The target is a DUF2795 domain-containing protein from a Knoellia species, and the binder is a nanobody of 124 residues. The site is a largely helical surface with a neighbouring loop, mixing greasy, aromatic and charged side chains. Labels here come from computed interface predictions, not from affinities measured at the bench, and the structures are computed too.

Target sequence: MSQDLRPQLDEYLSDRCLPATRDELQALLVQRHAPSRVLWELARLPENRRYSDLDQLYAALEAATAPTLPREPY
Starting binder: QVQLVESVGGLVQPGDSLRLSCAASGPSKRVPTMAWFRQVPGKEREFVSHINDEGTTDYADSVEGRFTISRDSAKRTVYLQMNTLAPEDTAAYYCAALVLSLRRRSGTLLRGSWGQGTLVTVSS

Predicted starting complex, target first:
Amino acid sequence: MSQDLRPQLDEYLSDRCLPATRDELQALLVQRHAPSRVLWELARLPENRRYSDLDQLYAALEAATAPTLPREPY
Amino acid sequence: QVQLVESVGGLVQPGDSLRLSCAASGPSKRVPTMAWFRQVPGKEREFVSHINDEGTTDYADSVEGRFTISRDSAKRTVYLQMNTLAPEDTAAYYCAALVLSLRRRSGTLLRGSWGQGTLVTVSS
């Protein structure tokens, strides 16, 4: 899944977008009219981790699973 | 602060249809994309479908042609029409949204908002 995503991400992201968190990258992708699939693939990344370059980002995507459901600690 | 309120699921027979809905409540913020995911116990959650605020859709291969995602005119409610249901579709279904949060000029972010899940059971 993440292997298929790299060419799509390269269309919208470059090393100049980094360092950044998932949530910051997603907002940039909305500005750049990225398709929803790209936004939801980034949602698989952990919240609040800051990525230094594209290689680090792609490695995290390859290791990630489905998006984390919100914490509902009630 | 945006909350997602999901419809009740159900117990159905193979070949039946079921429609799920999910409404965003709370502050009026832009929601560029909404999605459905599902999870069978003991397995990882999987993507089902998503729809953006322009109406563009996508589907997992396993549901394409059988499931339809749609969104209301206000873009705050998403629906999942599930046709030709099979036992393999039994899962907890979760709606999700990415919500635009505008915090000072340097703090524009997307924030995930997730439903608590609804169970759909297709009997064998």

Both chains are numbered sequentially as shown, not by an antibody scheme. On the target, the helical part of the site includes Asp23, Glu24, Gln26, Ala27, Val30, Ser36, Leu39 and Trp40; the loop part runs from Thr65 to Pro70. In the starting binder, CDR1 and CDR2 sit over Ser36 and Trp40, CDR3 reaches from Trp40 to Asp23 and Glu24, and framework residues Phe37, Arg45 and Trp114 cover the loop. This is the first incumbent.

The first mutant carries Pro32Met, Ile51Thr, Leu98Phe and Arg111His. In the incumbent, Pro32 packs on the target's Val30 and Leu98 on Leu39 and Trp40, while Ile51 has slight contact with Ser36 and Arg111 with Asp23 and Glu47. The interaction between the target and this variant is predicted to suffer plainly, and the incumbent stays. Met32 adds Leu39 and Phe98 adds Gln26, but Thr51 and His111 hold no steady contact. Binder Thr33 also loses its hydrogen bond to Ser36, and Leu109 its packing on Asp23 and Glu24; these losses probably outweigh the gains.

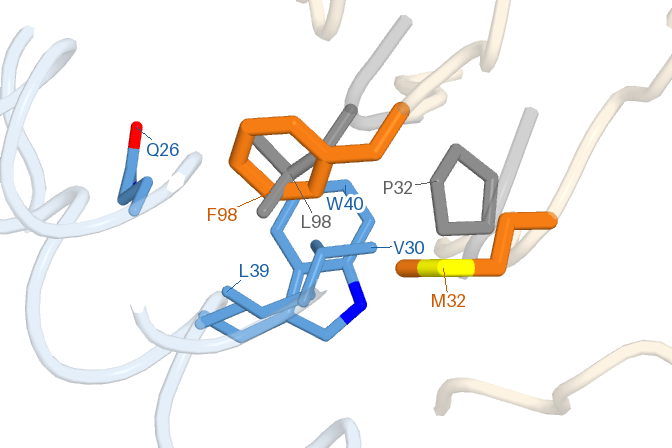
Pro32Met and Leu98Phe in close-up, with the old side chains gray, the new ones orange and target residues Gln26, Val30, Leu39 and Trp40 blue. Each close-up shows one of several predicted models, with close polar atoms joined by dashes; the text goes by what most predictions agree on, which may be fewer bonds.

The next mutant combines Thr33Gln, Thr108Gln, Leu110Met and Arg111Asn. Thr33 hydrogen-bonds to the target's Ser36 and Trp40 and packs on Trp40. Leu110 pairs backbone to backbone with Asp23 and packs on Gln26 and Val30; Thr108 lightly meets Ala27. As a result of these changes, predicted affinity decreases greatly, and the incumbent stays. The model finds no dependable placement, so new contacts can't be read. The longer Gln33 may fit poorly where the small threonine sat.

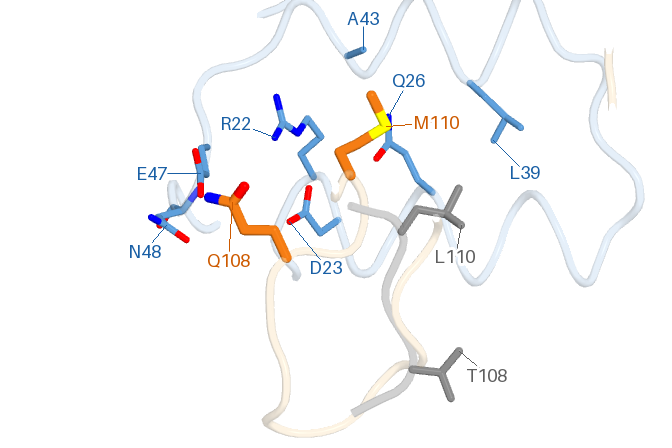
Thr108Gln and Leu110Met laid onto the earlier design's pose, near target residues Asp23, Gln26 and Leu39.

Another mutant changes only CDR3: Ser106Gly, Gly107Lys, Leu109Ile and Gly112His. Leu109 packs on the target's Asp23 and Glu24; the other three have no steady contact. Carrying these changes, the binder is plainly improved in predicted binding over the incumbent, and all four are carried forward. Lys107 forms a salt bridge with Glu24, though near the like-charged target Arg50, and binder Arg103 gains a salt bridge with Glu24 as well. His112 hydrogen-bonds to Arg22, Asp23 and Gln26 and packs on Arg22 and Ala43. Ile109 keeps its predecessor's contacts, and Gly106 still has none. Added positive charge beside an acidic patch is a likely contributor.

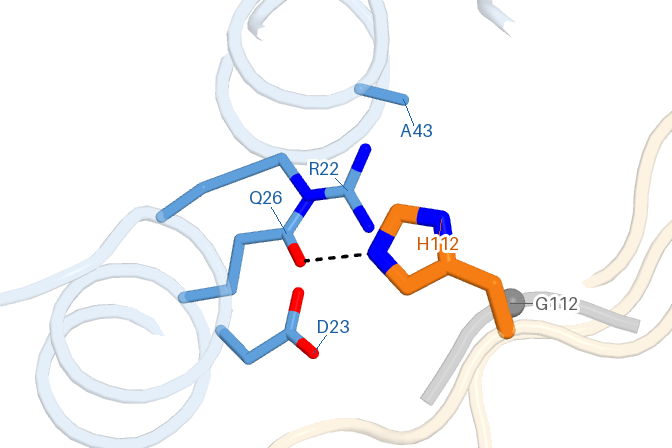
Gly112His beside target residues Arg22, Asp23, Gln26 and Ala43.

On this new incumbent, a mutant takes Thr33Ile, Ala35Ile, His50Asn and Ile109Gln. Thr33 bonds to Ser36 and Trp40, Ala35 packs on Trp40, His50 packs on Ser36, Arg37 and Trp40, and Ile109 lies against Asp23 and Glu24. The interaction between the target and this variant is predicted to suffer severely, and the incumbent stays. The new contacts can't be trusted. Isoleucine's side chain can't hydrogen-bond as threonine's does, which may be part of the cost.

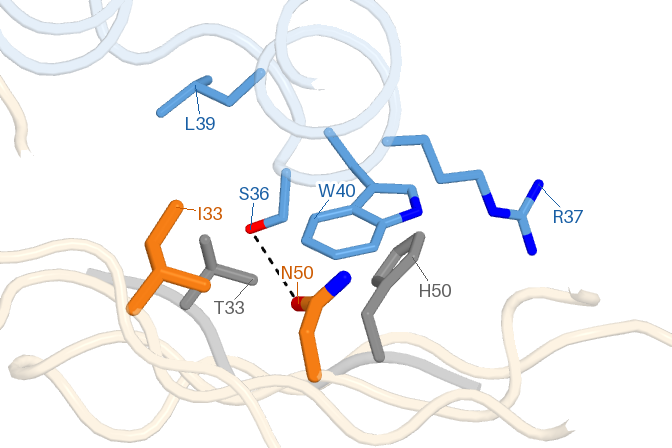
Thr33Ile and His50Asn near target residues Ser36, Arg37, Leu39 and Trp40.

Thr33Gly, Asn52Phe, Ala96Gly and Leu98Phe come together next. Thr33 and Ala96 both pack on Trp40, Thr33 with its hydrogen bonds too; Leu98 covers Leu39 and Trp40, and Asn52 just reaches Ser36. As a result of the four changes, affinity is expected to fall sharply, and the incumbent stays. No pose is reliable enough to show what replaces those contacts. Glycine at 33 has no side chain to bond or pack, a plausible loss.

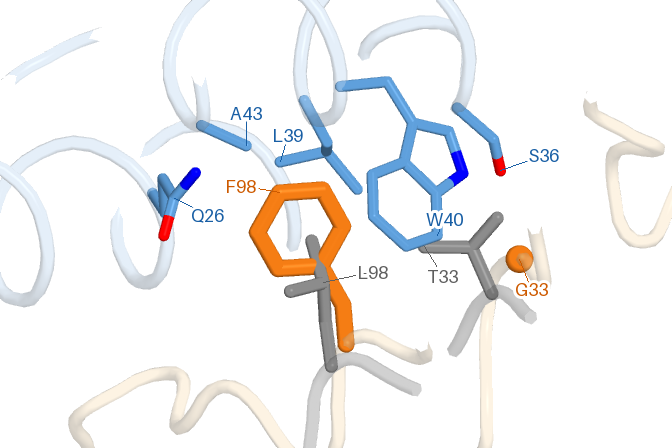
Thr33Gly and Leu98Phe near target residues Gln26, Ser36, Leu39 and Trp40.

A further mutant has Thr33Asn, Ala35Pro, Ala96Val and Leu110Arg. The first three positions meet Trp40, with Thr33 also bonding to Ser36. Leu110 holds its backbone pairing with Asp23 and packs on Gln26, Ala27, Val30 and Leu39. Carrying these changes, the binder is, by prediction, far poorer in binding than the incumbent, which stays. Its interface is too uncertain to describe. A charged arginine is probably ill suited to Leu110's mostly greasy surroundings.

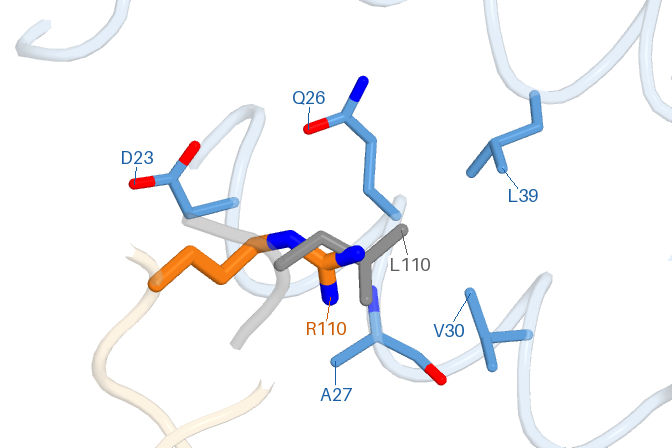
Leu110Arg near target residues Asp23, Gln26, Ala27, Val30 and Leu39.

Ala96Asp and Ala97Tyr form a smaller mutant. Both alanines face the target's Trp40, Ala96 packing on it and Ala97 just touching. The predicted interaction between the target and this variant suffers heavily, and the incumbent stays. The modelled arrangement is unclear. Aspartate's charge probably gains little against an aromatic ring, but the larger Tyr97 could matter equally.

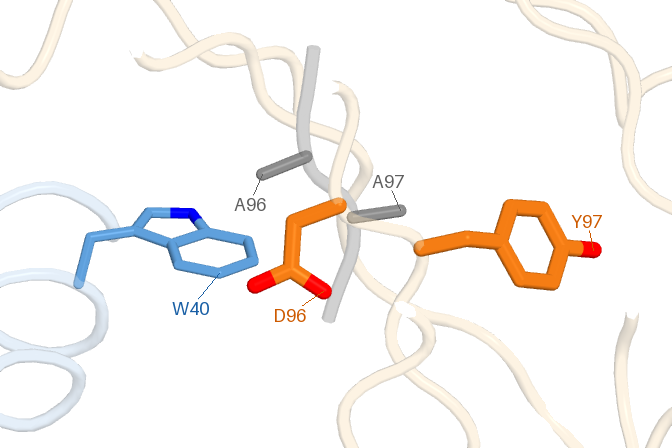
Ala96Asp and Ala97Tyr near target residue Trp40.

Ala35Trp and Ala97Glu are paired in the next mutant. Ala35 packs on the target's Trp40, and Ala97 has its light contact there. As a result of Ala35Trp and Ala97Glu, computed affinity drops steeply, and the incumbent stays. Again there is no trustworthy view of the new side chains. Tryptophan is far larger than alanine, so crowding at 35 is a reasonable guess.

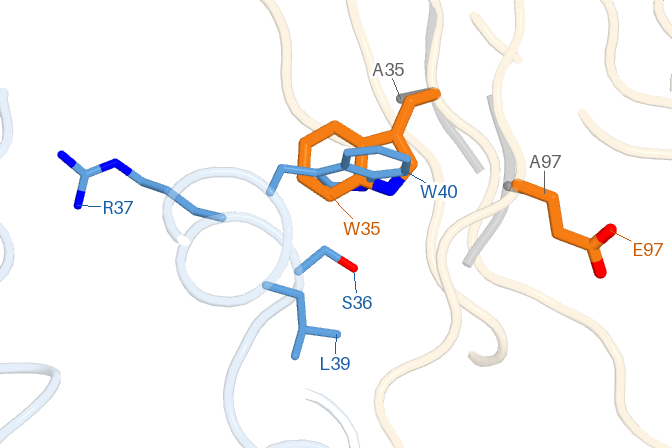
Ala35Trp and Ala97Glu laid onto the earlier design's pose, near target residues Ser36, Arg37, Leu39 and Trp40.

With Thr33Asp and Leu98Met, the changes fall on Thr33, bonded to Ser36 and Trp40, and on Leu98, packed against Leu39 and Trp40. Carrying both, the binder is predicted to be much impaired relative to the incumbent, which stays. The new contacts remain unresolved. A negative charge at 33 may sit badly beside Trp40, though Leu98Met can't be cleared.

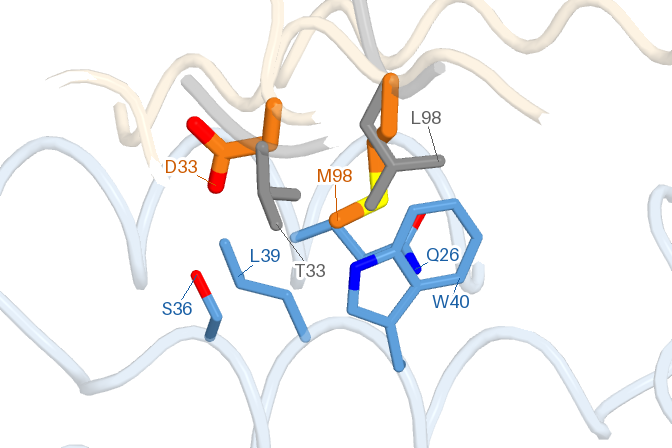
Thr33Asp and Leu98Met laid onto the earlier design's pose, near target residues Gln26, Ser36, Leu39 and Trp40.

Another mutant joins Ala35Tyr, His50Ser, Leu110Ile and His112Ser. Ala35 and His50 pack on Trp40, His50 also on Ser36 and Arg37. Leu110 lines Gln26, Ala27, Val30 and Leu39, and His112 hydrogen-bonds to Arg22, Asp23 and Gln26. The interaction between the target and this variant is modelled as far weaker, and the incumbent stays. No replacement contacts can be assigned. Serine is smaller than histidine, so lost reach at 50 and 112 may contribute.

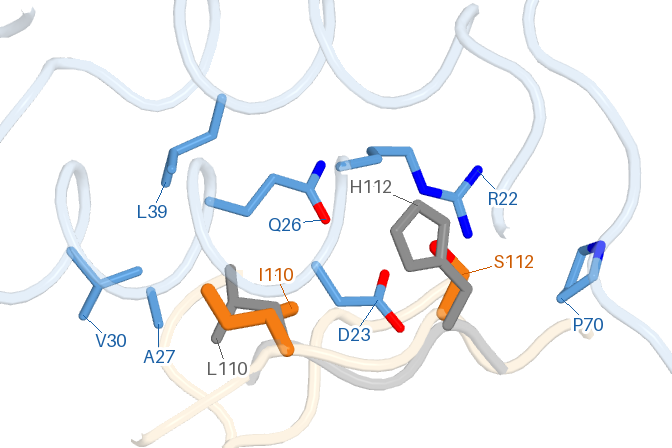
Leu110Ile and His112Ser near target residues Arg22, Asp23, Gln26, Val30 and Leu39.

Ala35Asp, Ile51Glu, Asp58Gly and Arg103Phe follow. Ala35 packs on Trp40, Arg103 holds its salt bridge with Glu24, and Ile51 and Asp58 lightly meet Ser36 and Arg37 respectively. As a result of these changes, affinity is predicted to decrease greatly, and the incumbent stays. The new interface is undefined. Phenylalanine carries no charge to answer Glu24, a likely part of the loss.

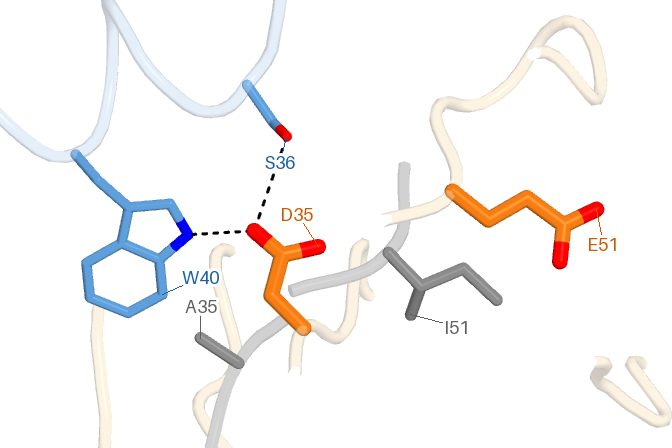
Ala35Asp and Ile51Glu near target residues Ser36 and Trp40.

The next mutant has Pro32Asp, Ala97Pro, Lys107Asn and Ile109Pro. Pro32 packs on Val30, Ala97 brushes Trp40, Lys107 is salt-bridged to Glu24, and Ile109 packs on Asp23 and Glu24. Carrying these changes, the binder is, in the predictions, badly impaired relative to the incumbent, which stays. The model offers no firm new contacts. Neutral asparagine can't keep lysine's salt bridge, which probably hurts.

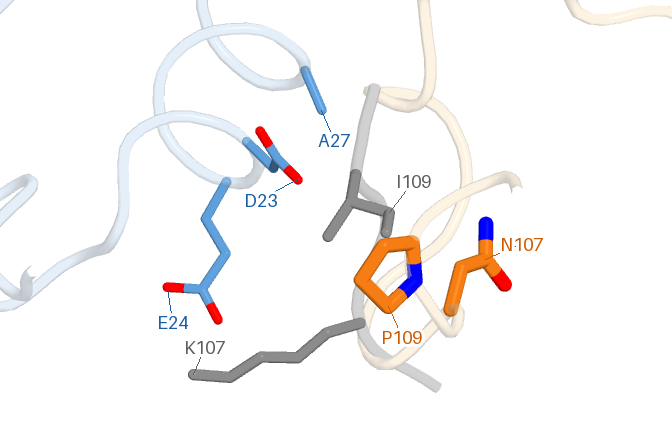
Lys107Asn and Ile109Pro laid onto the earlier design's pose, near target residues Asp23, Glu24 and Ala27.

Thr108Pro and Leu110Val alter neighbouring parts of CDR3. Thr108 packs on Ala27; Leu110 has its backbone pairing with Asp23 and packs on Gln26, Ala27, Val30 and Leu39. The interaction between the target and this variant is predicted to benefit plainly, and both changes join the incumbent. Val110 keeps the backbone pairing, Gln26 and Ala27, but not Val30 or Leu39. Pro108 lightly meets Asp23, Glu24, Ala27 and Gln31. Binder Leu100 now packs on Ala27 and Lys107 hydrogen-bonds to the backbone of Pro19, while His112 keeps only its bond to Gln26. With contacts both won and lost, the gain isn't fully explained.

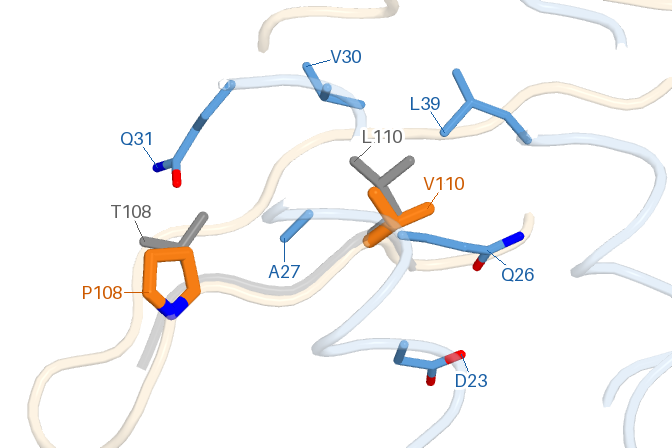
Thr108Pro and Leu110Val near target residues Asp23, Gln26, Ala27, Val30 and Leu39.

Pro32Val and Asp58Glu test the edge of the site, where Pro32 packs on Val30 and Asp58 slightly touches Arg37. As a result of the pair, predicted affinity holds about level, and the incumbent stays. Val32 still packs on Val30, and Glu58 now packs on Arg37. Both swaps preserve the general chemistry, greasy at 32 and acidic at 58, which fits the small effect.

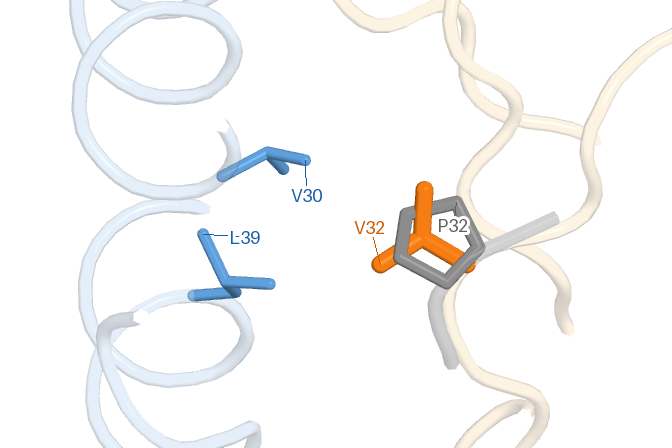
Pro32Val near target residues Val30 and Leu39.

A mutant with Thr33Val and Val110Leu returns position 110 to its starting residue. Thr33 bonds to Ser36 and Trp40; Val110 pairs with Asp23 through its backbone and packs on Gln26 and Ala27. Carrying both changes, the binder is predicted to be far worse in binding than the incumbent, which stays. Val33 packs on Ser36 and Trp40 but loses the hydrogen bonds. Leu110 keeps the pairing and regains Val30, His50 gains a bond to Trp40, and Leu100 leaves Ala27. The missing hydroxyl at 33 is a likely cause, though not an isolated one.

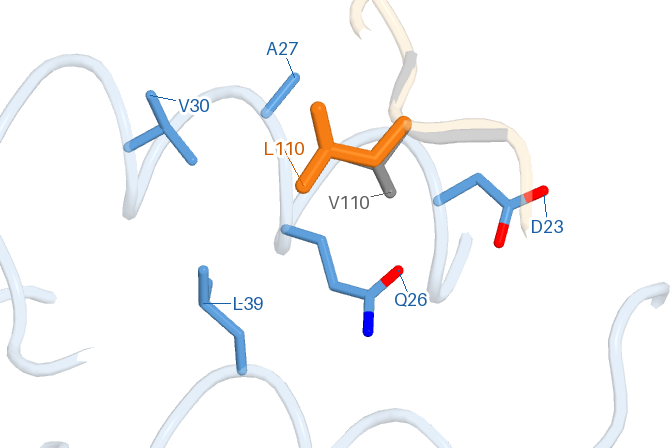
Val110Leu near target residues Asp23, Gln26, Ala27, Val30 and Leu39.

Leu98Tyr and Pro108Trp come next. Leu98 packs on Leu39 and Trp40, while Pro108 rests lightly near Asp23, Glu24, Ala27 and Gln31. The interaction between the target and this variant is predicted to suffer badly, and the incumbent stays. The resulting contacts are not dependable. Both new side chains are larger, so crowding is possible at either position.

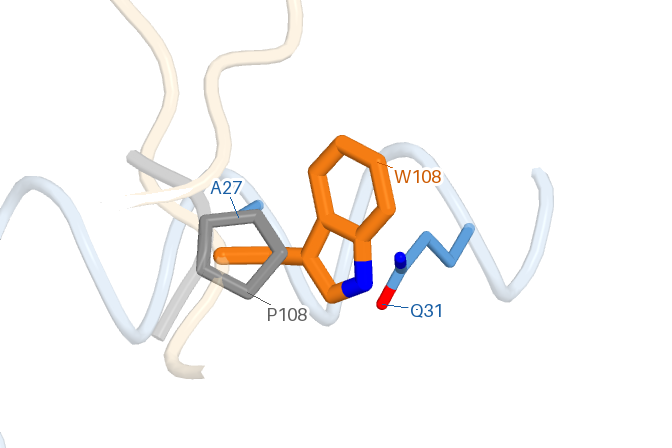
Pro108Trp near target residues Ala27 and Gln31.

His50Tyr and Ala96Phe both enlarge side chains facing Trp40; His50 also packs on Ser36. As a result of these changes, affinity is expected to decrease greatly, and the incumbent stays. Tyr50 keeps Trp40 but loses Ser36. Phe96 packs on Trp40, Ala43 and Pro67, yet Thr33 loses both hydrogen bonds and Leu98 its packing on Trp40. The added bulk probably disturbs these neighbours.

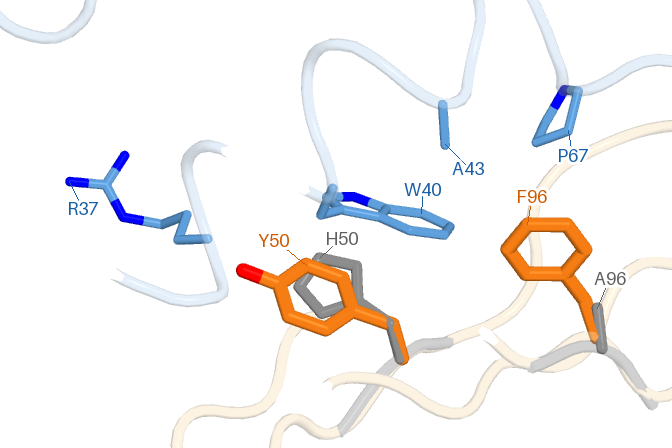
His50Tyr and Ala96Phe, with the old binder laid onto the new pose, near target residues Arg37, Trp40, Ala43 and Pro67.

The overall best is therefore the incumbent with Ser106Gly, Gly107Lys, Thr108Pro, Leu109Ile, Leu110Val and Gly112His, predicted to be far better than the start.

Final binder: QVQLVESVGGLVQPGDSLRLSCAASGPSKRVPTMAWFRQVPGKEREFVSHINDEGTTDYADSVEGRFTISRDSAKRTVYLQMNTLAPEDTAAYYCAALVLSLRRRGKPIVRHSWGQGTLVTVSS

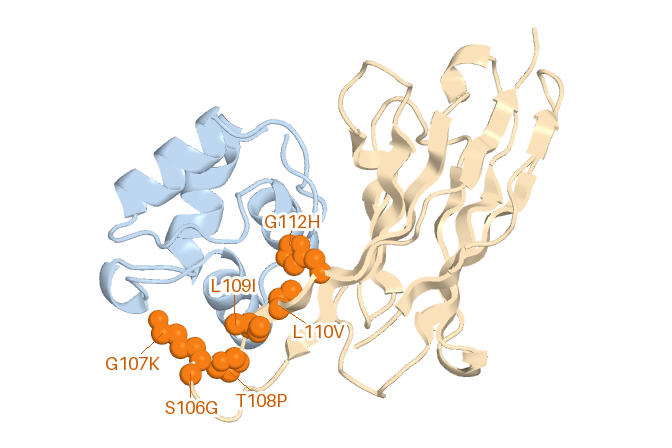
The whole final complex, with the target pale blue, the binder pale orange and the side chains that differ from the start as orange spheres.

What this target wants, as far as the predictions go, is a close fit around Trp40 and a positively charged CDR3 beside Asp23 and Glu24. They favor keeping Thr33, small and able to hydrogen-bond, with alanine at 35 and 96, leucine at 98 and histidine at 50. Every mutant altering these positions fares worse, but always with other changes alongside, so no single residue is proven essential. At 97, too, the tested departures from alanine all sit in losing mutants.

In CDR3, the predictions favor Lys107 and Arg103 facing Glu24, isoleucine at 109, and His112 near Gln26. At 110 they favor a modest greasy side chain, with valine present in the best design, and at 108 proline. These gains came in groups, so credit is shared. Position 32 tolerates proline or valine, and 58 aspartate or glutamate. The framework contacts of Phe37, Arg45 and Trp114 with the 65–70 loop were never varied, so keeping them is simply the cautious choice. What to avoid, on this evidence, is bulk or charge against Trp40, loss of Thr33's hydrogen bonds, and loss of positive charge opposite Glu24.